The target was a thioredoxin family protein from Gudongella, possibly just one domain of it: MEESRIFWIKDQTELDEFSARGRFILYFSSKGCNVCHSVFPKLIQLLKDHPIDIGRIDVDDSKKLAGQSLIFSIPTIIIFDEGREIHRESRFIDFLGLERLFSIMFQ

The starting binder was a nanobody, numbered sequentially along its chain: QVQLQESGGGLVQTGGSLRLSCKASGRTSSILKMAWSRQAPGKQREFVASIAWISGSTYYSGSVKGRFTVSRDNAKETVYLQMNDLKPEDSAVYYCAALAVKSPYRPNLEKVYWGRGTQVTVSS

Predicted starting complex, target first:
Amino acid sequence: MEESRIFWIKDQTELDEFSARGRFILYFSSKGCNVCHSVFPKLIQLLKDHPIDIGRIDVDDSKKLAGQSLIFSIPTIIIFDEGREIHRESRFIDFLGLERLFSIMFQ
Amino acid sequence: QVQLQESGGGLVQTGGSLRLSCKASGRTSSILKMAWSRQAPGKQREFVASIAWISGSTYYSGSVKGRFTVSRDNAKETVYLQMNDLKPEDSAVYYCAALAVKSPYRPNLEKVYWGRGTQVTVSS
């Protein structure tokens, strides 16, 4: 996935601007999360040829955004379509399930 | 699946107090965290407060910190929002939300459930 499709989101203003896309992914993580570091490259690989942007949020740097998004654990992947949350998955990500979901979303 | 029912809204004068309740039913053992949000006409829904179900850890938005308190009654499966020193800008529909595990067999899949909301109107 090109770097131009990955955005760091630090506050509510940036989240609101990012969310105007209608179809996007939010990825919640922290710097000290080893699982988060291993999961993110796999997510990128799965999406490399798909026209979707990923917003990254550090839960320690952006506690208000994590609270607002009801984040309980990390990593958390939240998928939005038509401005609506359609999928939320945390910790141990089922990449086969995600692959199927994305194939339906992008045909 | 989780159902949420808010109550306790109403009309109150500036400086007054209200306590909102959110009764959870259905698969309430799946709840990880509860939250309150609010939406005034023509505005985006905004976060108010949250409480982690097991630990009891709370978090408040800056606009309500020191005035509002979120709490849980385990026996009643109910979350409360105590709102003190109310201001006209607190007028909104208040929504309860629950983050829950979708299935005991797929505990990493989560969903946010919303109530229908309860109106709070703060007059001068």

All structures and binding effects here were computed rather than measured, so however plausible, they remain predictions.

The first variant carried L32I in CDR1, where the binder's Leu32 rested against Phe72 in a target loop. It was predicted to impair binding severely, and no reliable binding arrangement emerged. Isoleucine is just as hydrophobic but branches closer to the backbone, so shape probably mattered here.

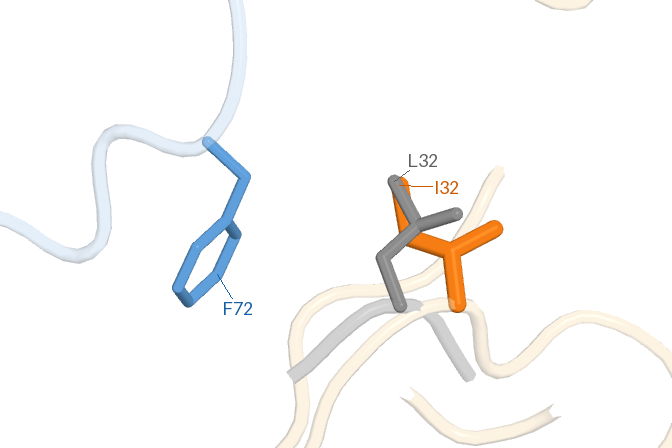
L32I beside target Phe72, with the old side chain gray, the new one orange and target residues blue. These views use one predicted model apiece and draw its polar contacts as dashes; a bond that most other predictions lack is treated as absent in the text.

N108Y changed a CDR3 asparagine that packed against Ser90 of a target strand, paired with it backbone to backbone and made a further hydrogen bond to its main chain. Predicted binding was badly impaired, and the nanobody could not be placed with confidence. A bulky ring may be a poor substitute for a compact amide so near the strand.

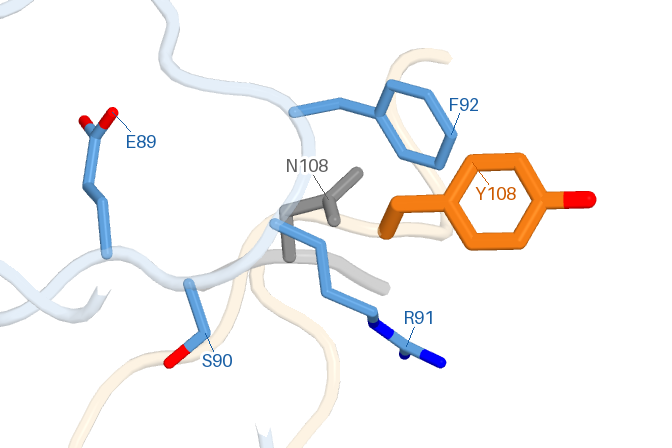
N108Y with target Glu89, Ser90, Arg91 and Phe92.

Further along CDR3, the binder's Glu110 paired its backbone with target Arg88, packed against that residue and hydrogen-bonded to Ser90. Mutating it with E110T was predicted to impair binding greatly. The complex was too uncertain to interpret, but threonine plausibly lacked the reach, and the negative charge, that suit a site beside an arginine.

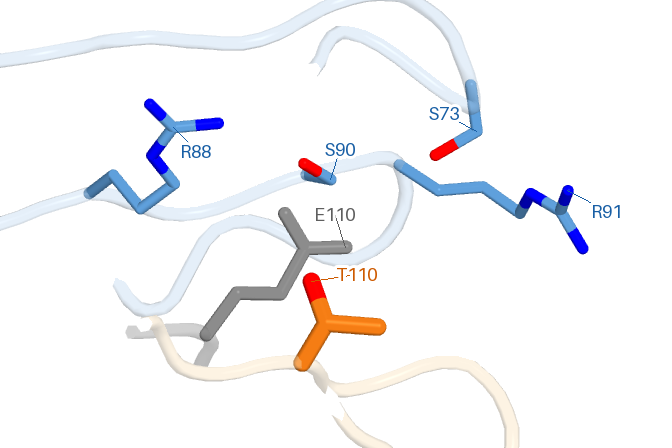
E110T with target Ser73, Arg88, Ser90 and Arg91.

P107L replaced a CDR3 proline that had no consistent contact with the target. A large impairment of binding was predicted, with no dependable docking. No lost contact explains this, though proline's rigid ring may have held the neighbouring binder residues in position.

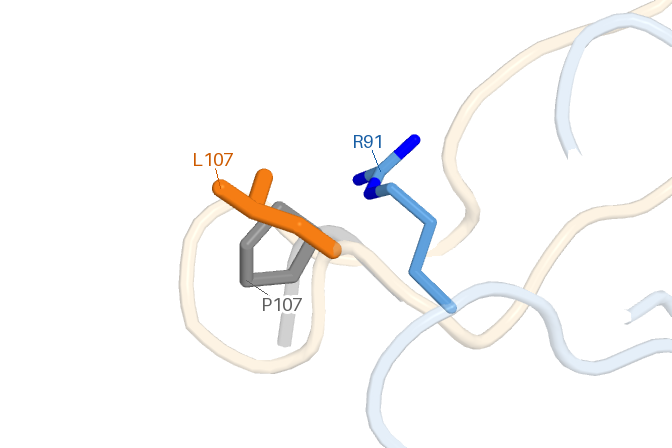
P107L near target Arg91, overlaid on the starting design's pose.

N108S put a small polar residue in place of the binder asparagine lying against target Ser90. This was predicted to impair binding heavily and left the placement unresolved. With both a larger and a smaller hydroxyl-bearing side chain faring poorly, the position seemed to need asparagine's particular length and amide group.

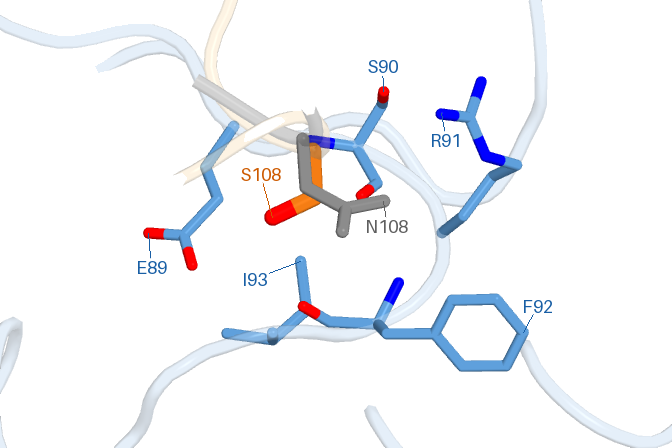
N108S with target Glu89 through Ile93, overlaid on the starting design's pose.

Next came L109R, at a CDR3 leucine that leaned on target Glu89. Binding was predicted to be strongly impaired, and no convincing complex formed. An arginine beside a glutamate looks attractive, but leucine's compact nonpolar surface was apparently worth more than a possible salt bridge.

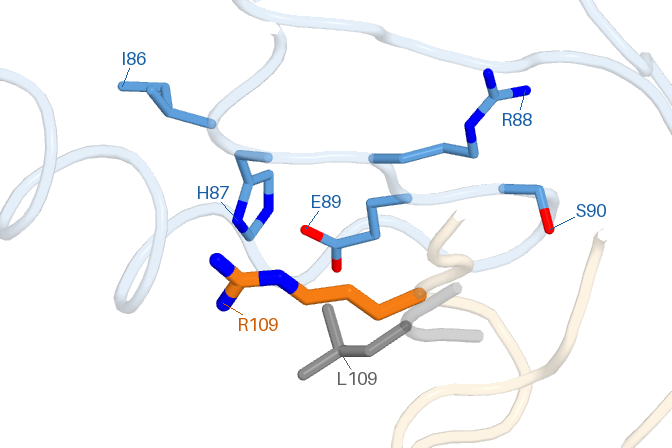
L109R with target Ile86 through Ser90, overlaid on the starting design's pose.

In CDR1, K33L replaced a lysine that packed against target Leu70 and hydrogen-bonded to the backbone of Ile71. The mutation was predicted to improve binding, and this variant became the best design so far. Leu33 gave up the hydrogen bond but touched both Leu70 and Phe72, probably suiting that hydrophobic patch better than a charged residue did. The binder's Arg45 and Phe47 also gained backbone hydrogen bonds to target Gln68, while its Leu99 lost contact with Leu70 and its Asn108 stopped packing on Ser90.

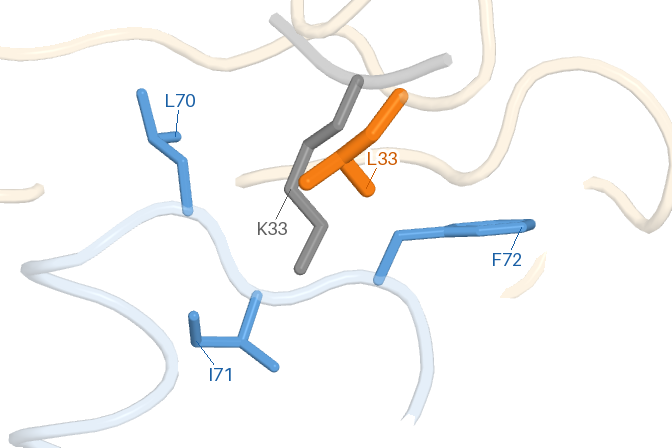
K33L with target Leu70, Ile71 and Phe72.

With Leu33 carried forward, E110Y swapped out the binder glutamate that engaged target Arg88 and Ser90. The prediction was severely impaired binding, without a trustworthy structure. Tyrosine is long enough to reach, but its stiff, neutral ring presumably could not stand in for a flexible carboxylate.

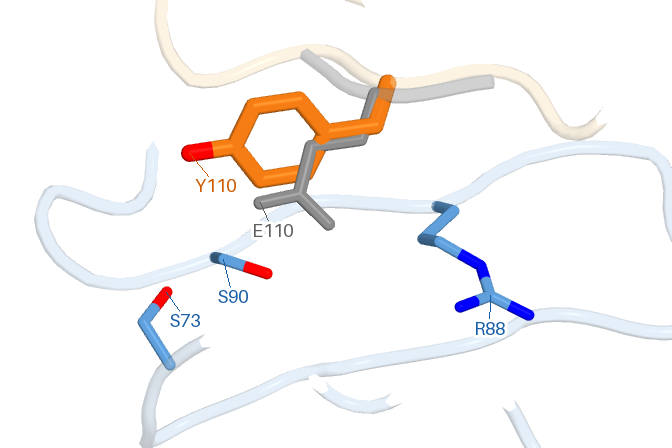
E110Y with target Ser73, Arg88 and Ser90.

L33F enlarged the binder's new leucine, which sat against target Leu70 and Phe72. It was predicted to impair binding sharply relative to the best design so far, and the docking became uncertain. The patch seemed to welcome an aliphatic side chain while leaving too little room for an aromatic one.

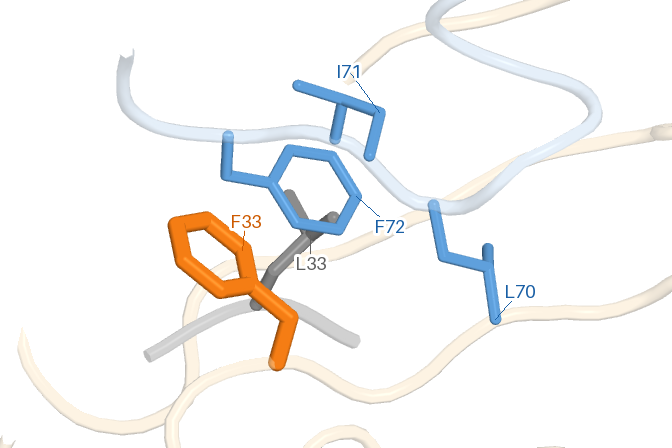
L33F with target Leu70, Ile71 and Phe72.

The binder's Leu99, in CDR3, contacted target Phe72 and Arg88, and L99I changed only its branching. Binding was predicted to be greatly impaired. Ile99 left both partners for Leu70, which the binder's Trp114 now touched too. The new shape may have fitted poorly between the target's loop and strand.

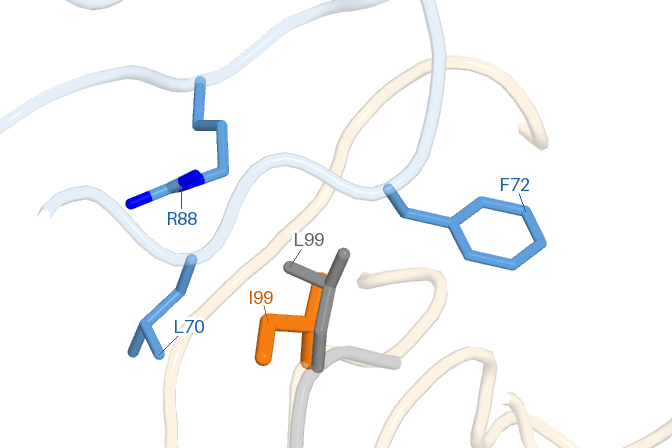
L99I with target Leu70, Phe72 and Arg88.

E110T was then tested with Leu33 present, again replacing the binder glutamate that contacted target Arg88 and Ser90. Here too it was predicted to impair binding by a wide margin. Thr110 kept the backbone pairing with Arg88 but lost the packing against it and the hydrogen bond to Ser90, while the binder's Phe47 gained contact with Leu70. Backbone pairing alone was evidently not enough, suggesting that the side chain contributed substantially.

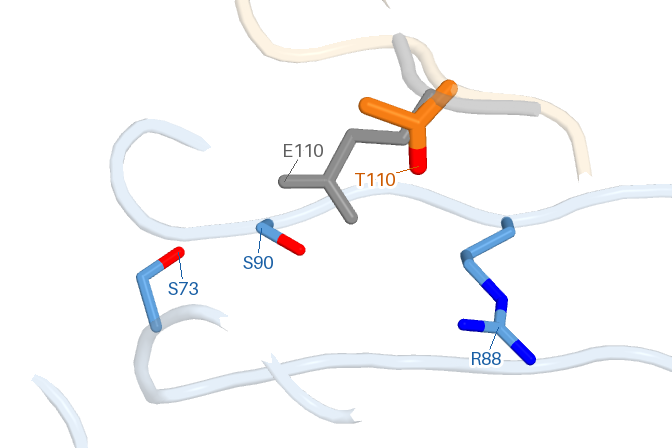
E110T in the Leu33 background, with target Ser73, Arg88 and Ser90.

Y59L, in CDR2, replaced a tyrosine lying against Lys63 on a target helix. Improved binding was predicted, so it joined K33L in the best design so far. Leu59 kept the Lys63 contact, and the binder's Trp114 came to rest on target Leu70. Leucine may have been sufficient to cover the lysine's hydrocarbon stem, although the contacts do not clearly explain the gain.

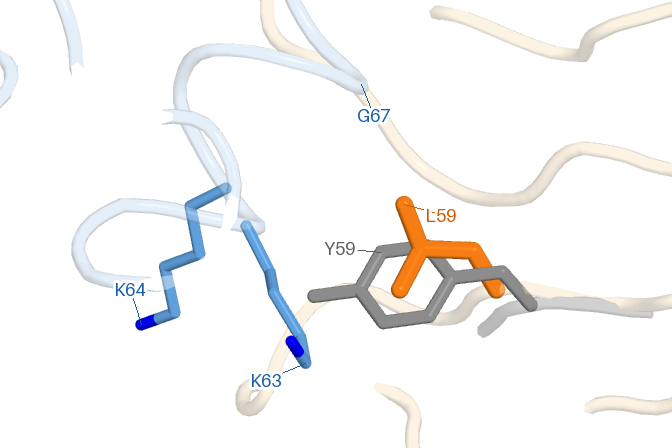
Y59L with target Lys63, Lys64 and Gly67.

L99R put a long, charged side chain where the binder's leucine met target Phe72 and Arg88. This variant was predicted to impair binding drastically and yielded no credible complex. A positive charge in a largely nonpolar site next to another arginine was the likely problem.

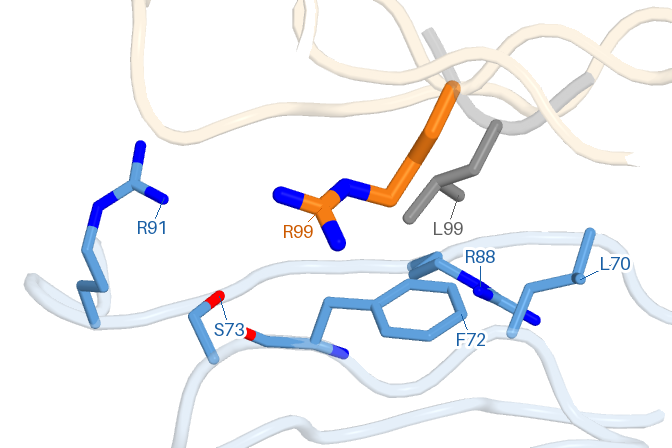
L99R with target Leu70, Phe72, Ser73, Arg88 and Arg91.

L99V shortened that same leucine, still in contact with target Phe72 and Arg88. It was predicted to improve binding and was kept alongside K33L and Y59L. Val99 packed on Leu70 instead, while the binder's Leu33 made renewed contact with Phe72, its Val112 reached Arg88 and its Ala35 left Leu70. Isoleucine had made the same switch to Leu70 with the opposite result, so that switch cannot be the explanation. The smaller valine may have let its neighbours settle closer, though only this variant also carried Leu59.

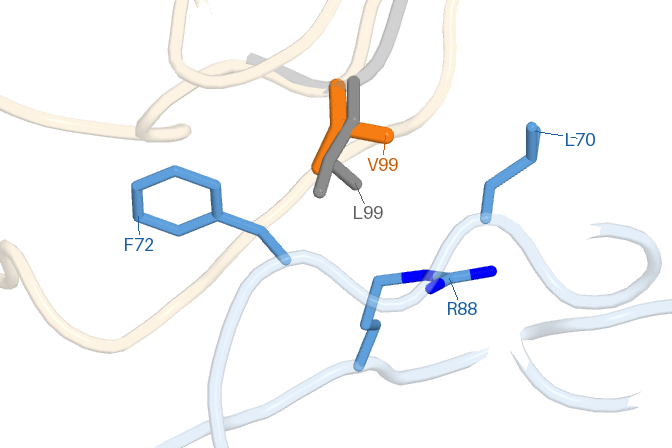
L99V with target Leu70, Phe72 and Arg88.

The binder's Ala52, in CDR2, only grazed target Phe72, and A52D gave it a negative charge. Predicted binding was strongly impaired. Asp52 remained at the fringe of Phe72, but the nanobody moved on the target. A carboxylate near this hydrophobic patch may have been costly to shield from water, or may have disturbed the binder's own loops.

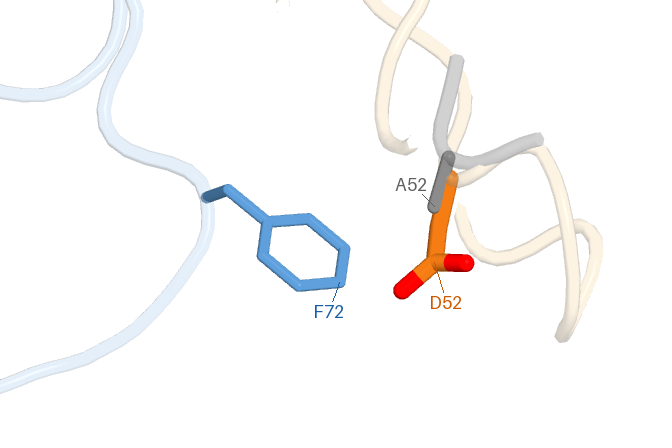
A52D beside target Phe72.

V112Q altered a CDR3 valine that packed against target Leu70 and Arg88. The mutation was predicted to impair binding, though more moderately than the earlier setbacks. Gln112 kept both contacts and added a hydrogen bond to target Glu85, while the binder's Asn108 moved a hydrogen bond from the backbone of Ser90 to that of Phe92. The new bond probably did not repay the cost of placing a polar group beside Leu70.

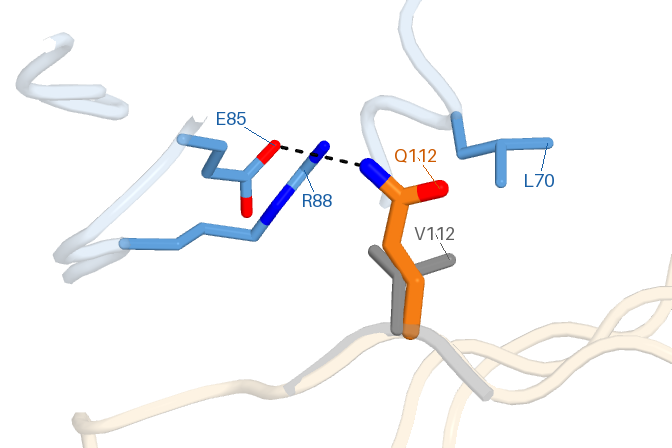
V112Q with target Leu70, Glu85 and Arg88.

E110R reversed the charge of the binder glutamate facing target Arg88 and Ser90. A large impairment of binding was predicted. Arg110 nevertheless retained the glutamate's contacts and added a hydrogen bond to Ser73. Elsewhere, the binder's Leu59 lost target Lys63, and its Asn108 shifted its packing from Phe92 to Ser90 and a hydrogen bond the other way. Repulsion from target Arg88 and nearby Arg91 likely outweighed the extra bond, consistent with every replacement here having removed the negative charge.

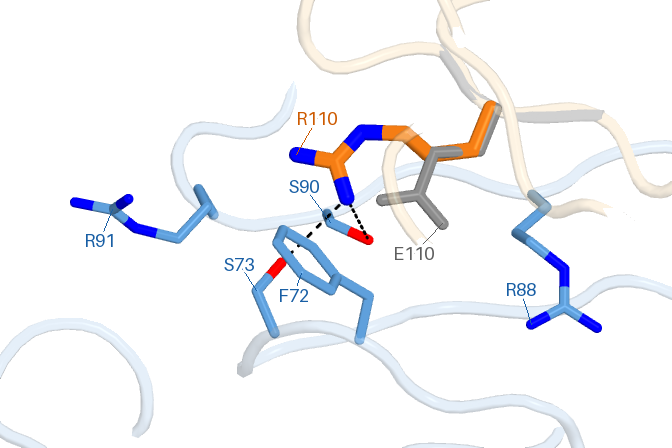
E110R with target Phe72, Ser73, Arg88, Ser90 and Arg91.

The best design overall combined K33L, Y59L and L99V, with a confidently modelled interface and greatly improved predicted binding over the start: QVQLQESGGGLVQTGGSLRLSCKASGRTSSILLMAWSRQAPGKQREFVASIAWISGSTLYSGSVKGRFTVSRDNAKETVYLQMNDLKPEDSAVYYCAAVAVKSPYRPNLEKVYWGRGTQVTVSS

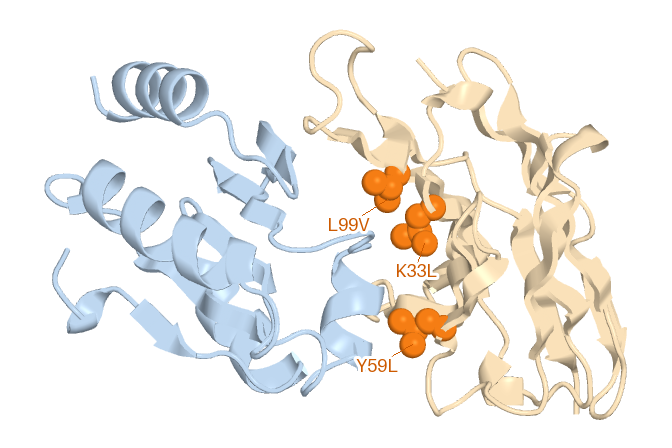
The final complex, with the target pale blue, the binder pale orange and side chains that differ from the start as orange spheres.

On this target, the predictions favored closely fitted aliphatic side chains around the hydrophobic loop residues Leu70 and Phe72. In the binder, that meant leucine at 32 and 33 and valine at 99 and 112, with framework Trp114 also resting on Leu70. Fit seemed to count as much as hydrophobicity, since isoleucine at 32 or 99 and phenylalanine at 33 all fared badly. Charged or polar substitutions at 52, 99 and 112 were disfavored too.

Along the target strand from Arg88 to Ser90, the predictions favored leaving CDR3 intact. The binder's Asn108 and Glu110 provided backbone pairing, with a compact amide preferred at the former and an acid at the latter. Leu109 covered target Glu89, Pro107 probably maintained the loop's shape, and Arg106, never varied, formed a salt bridge with target Asp94.

On the helical side, leucine was preferred to tyrosine at binder position 59, against target Lys63. The untested framework residues completed the modelled interface, with Phe47 on target Gly67 and Gln68, Arg45 hydrogen-bonded to Gln68, and Gln44 to Asp16. Throughout, the predictions favored snug packing and compatible charge over simply adding a hydrogen bond.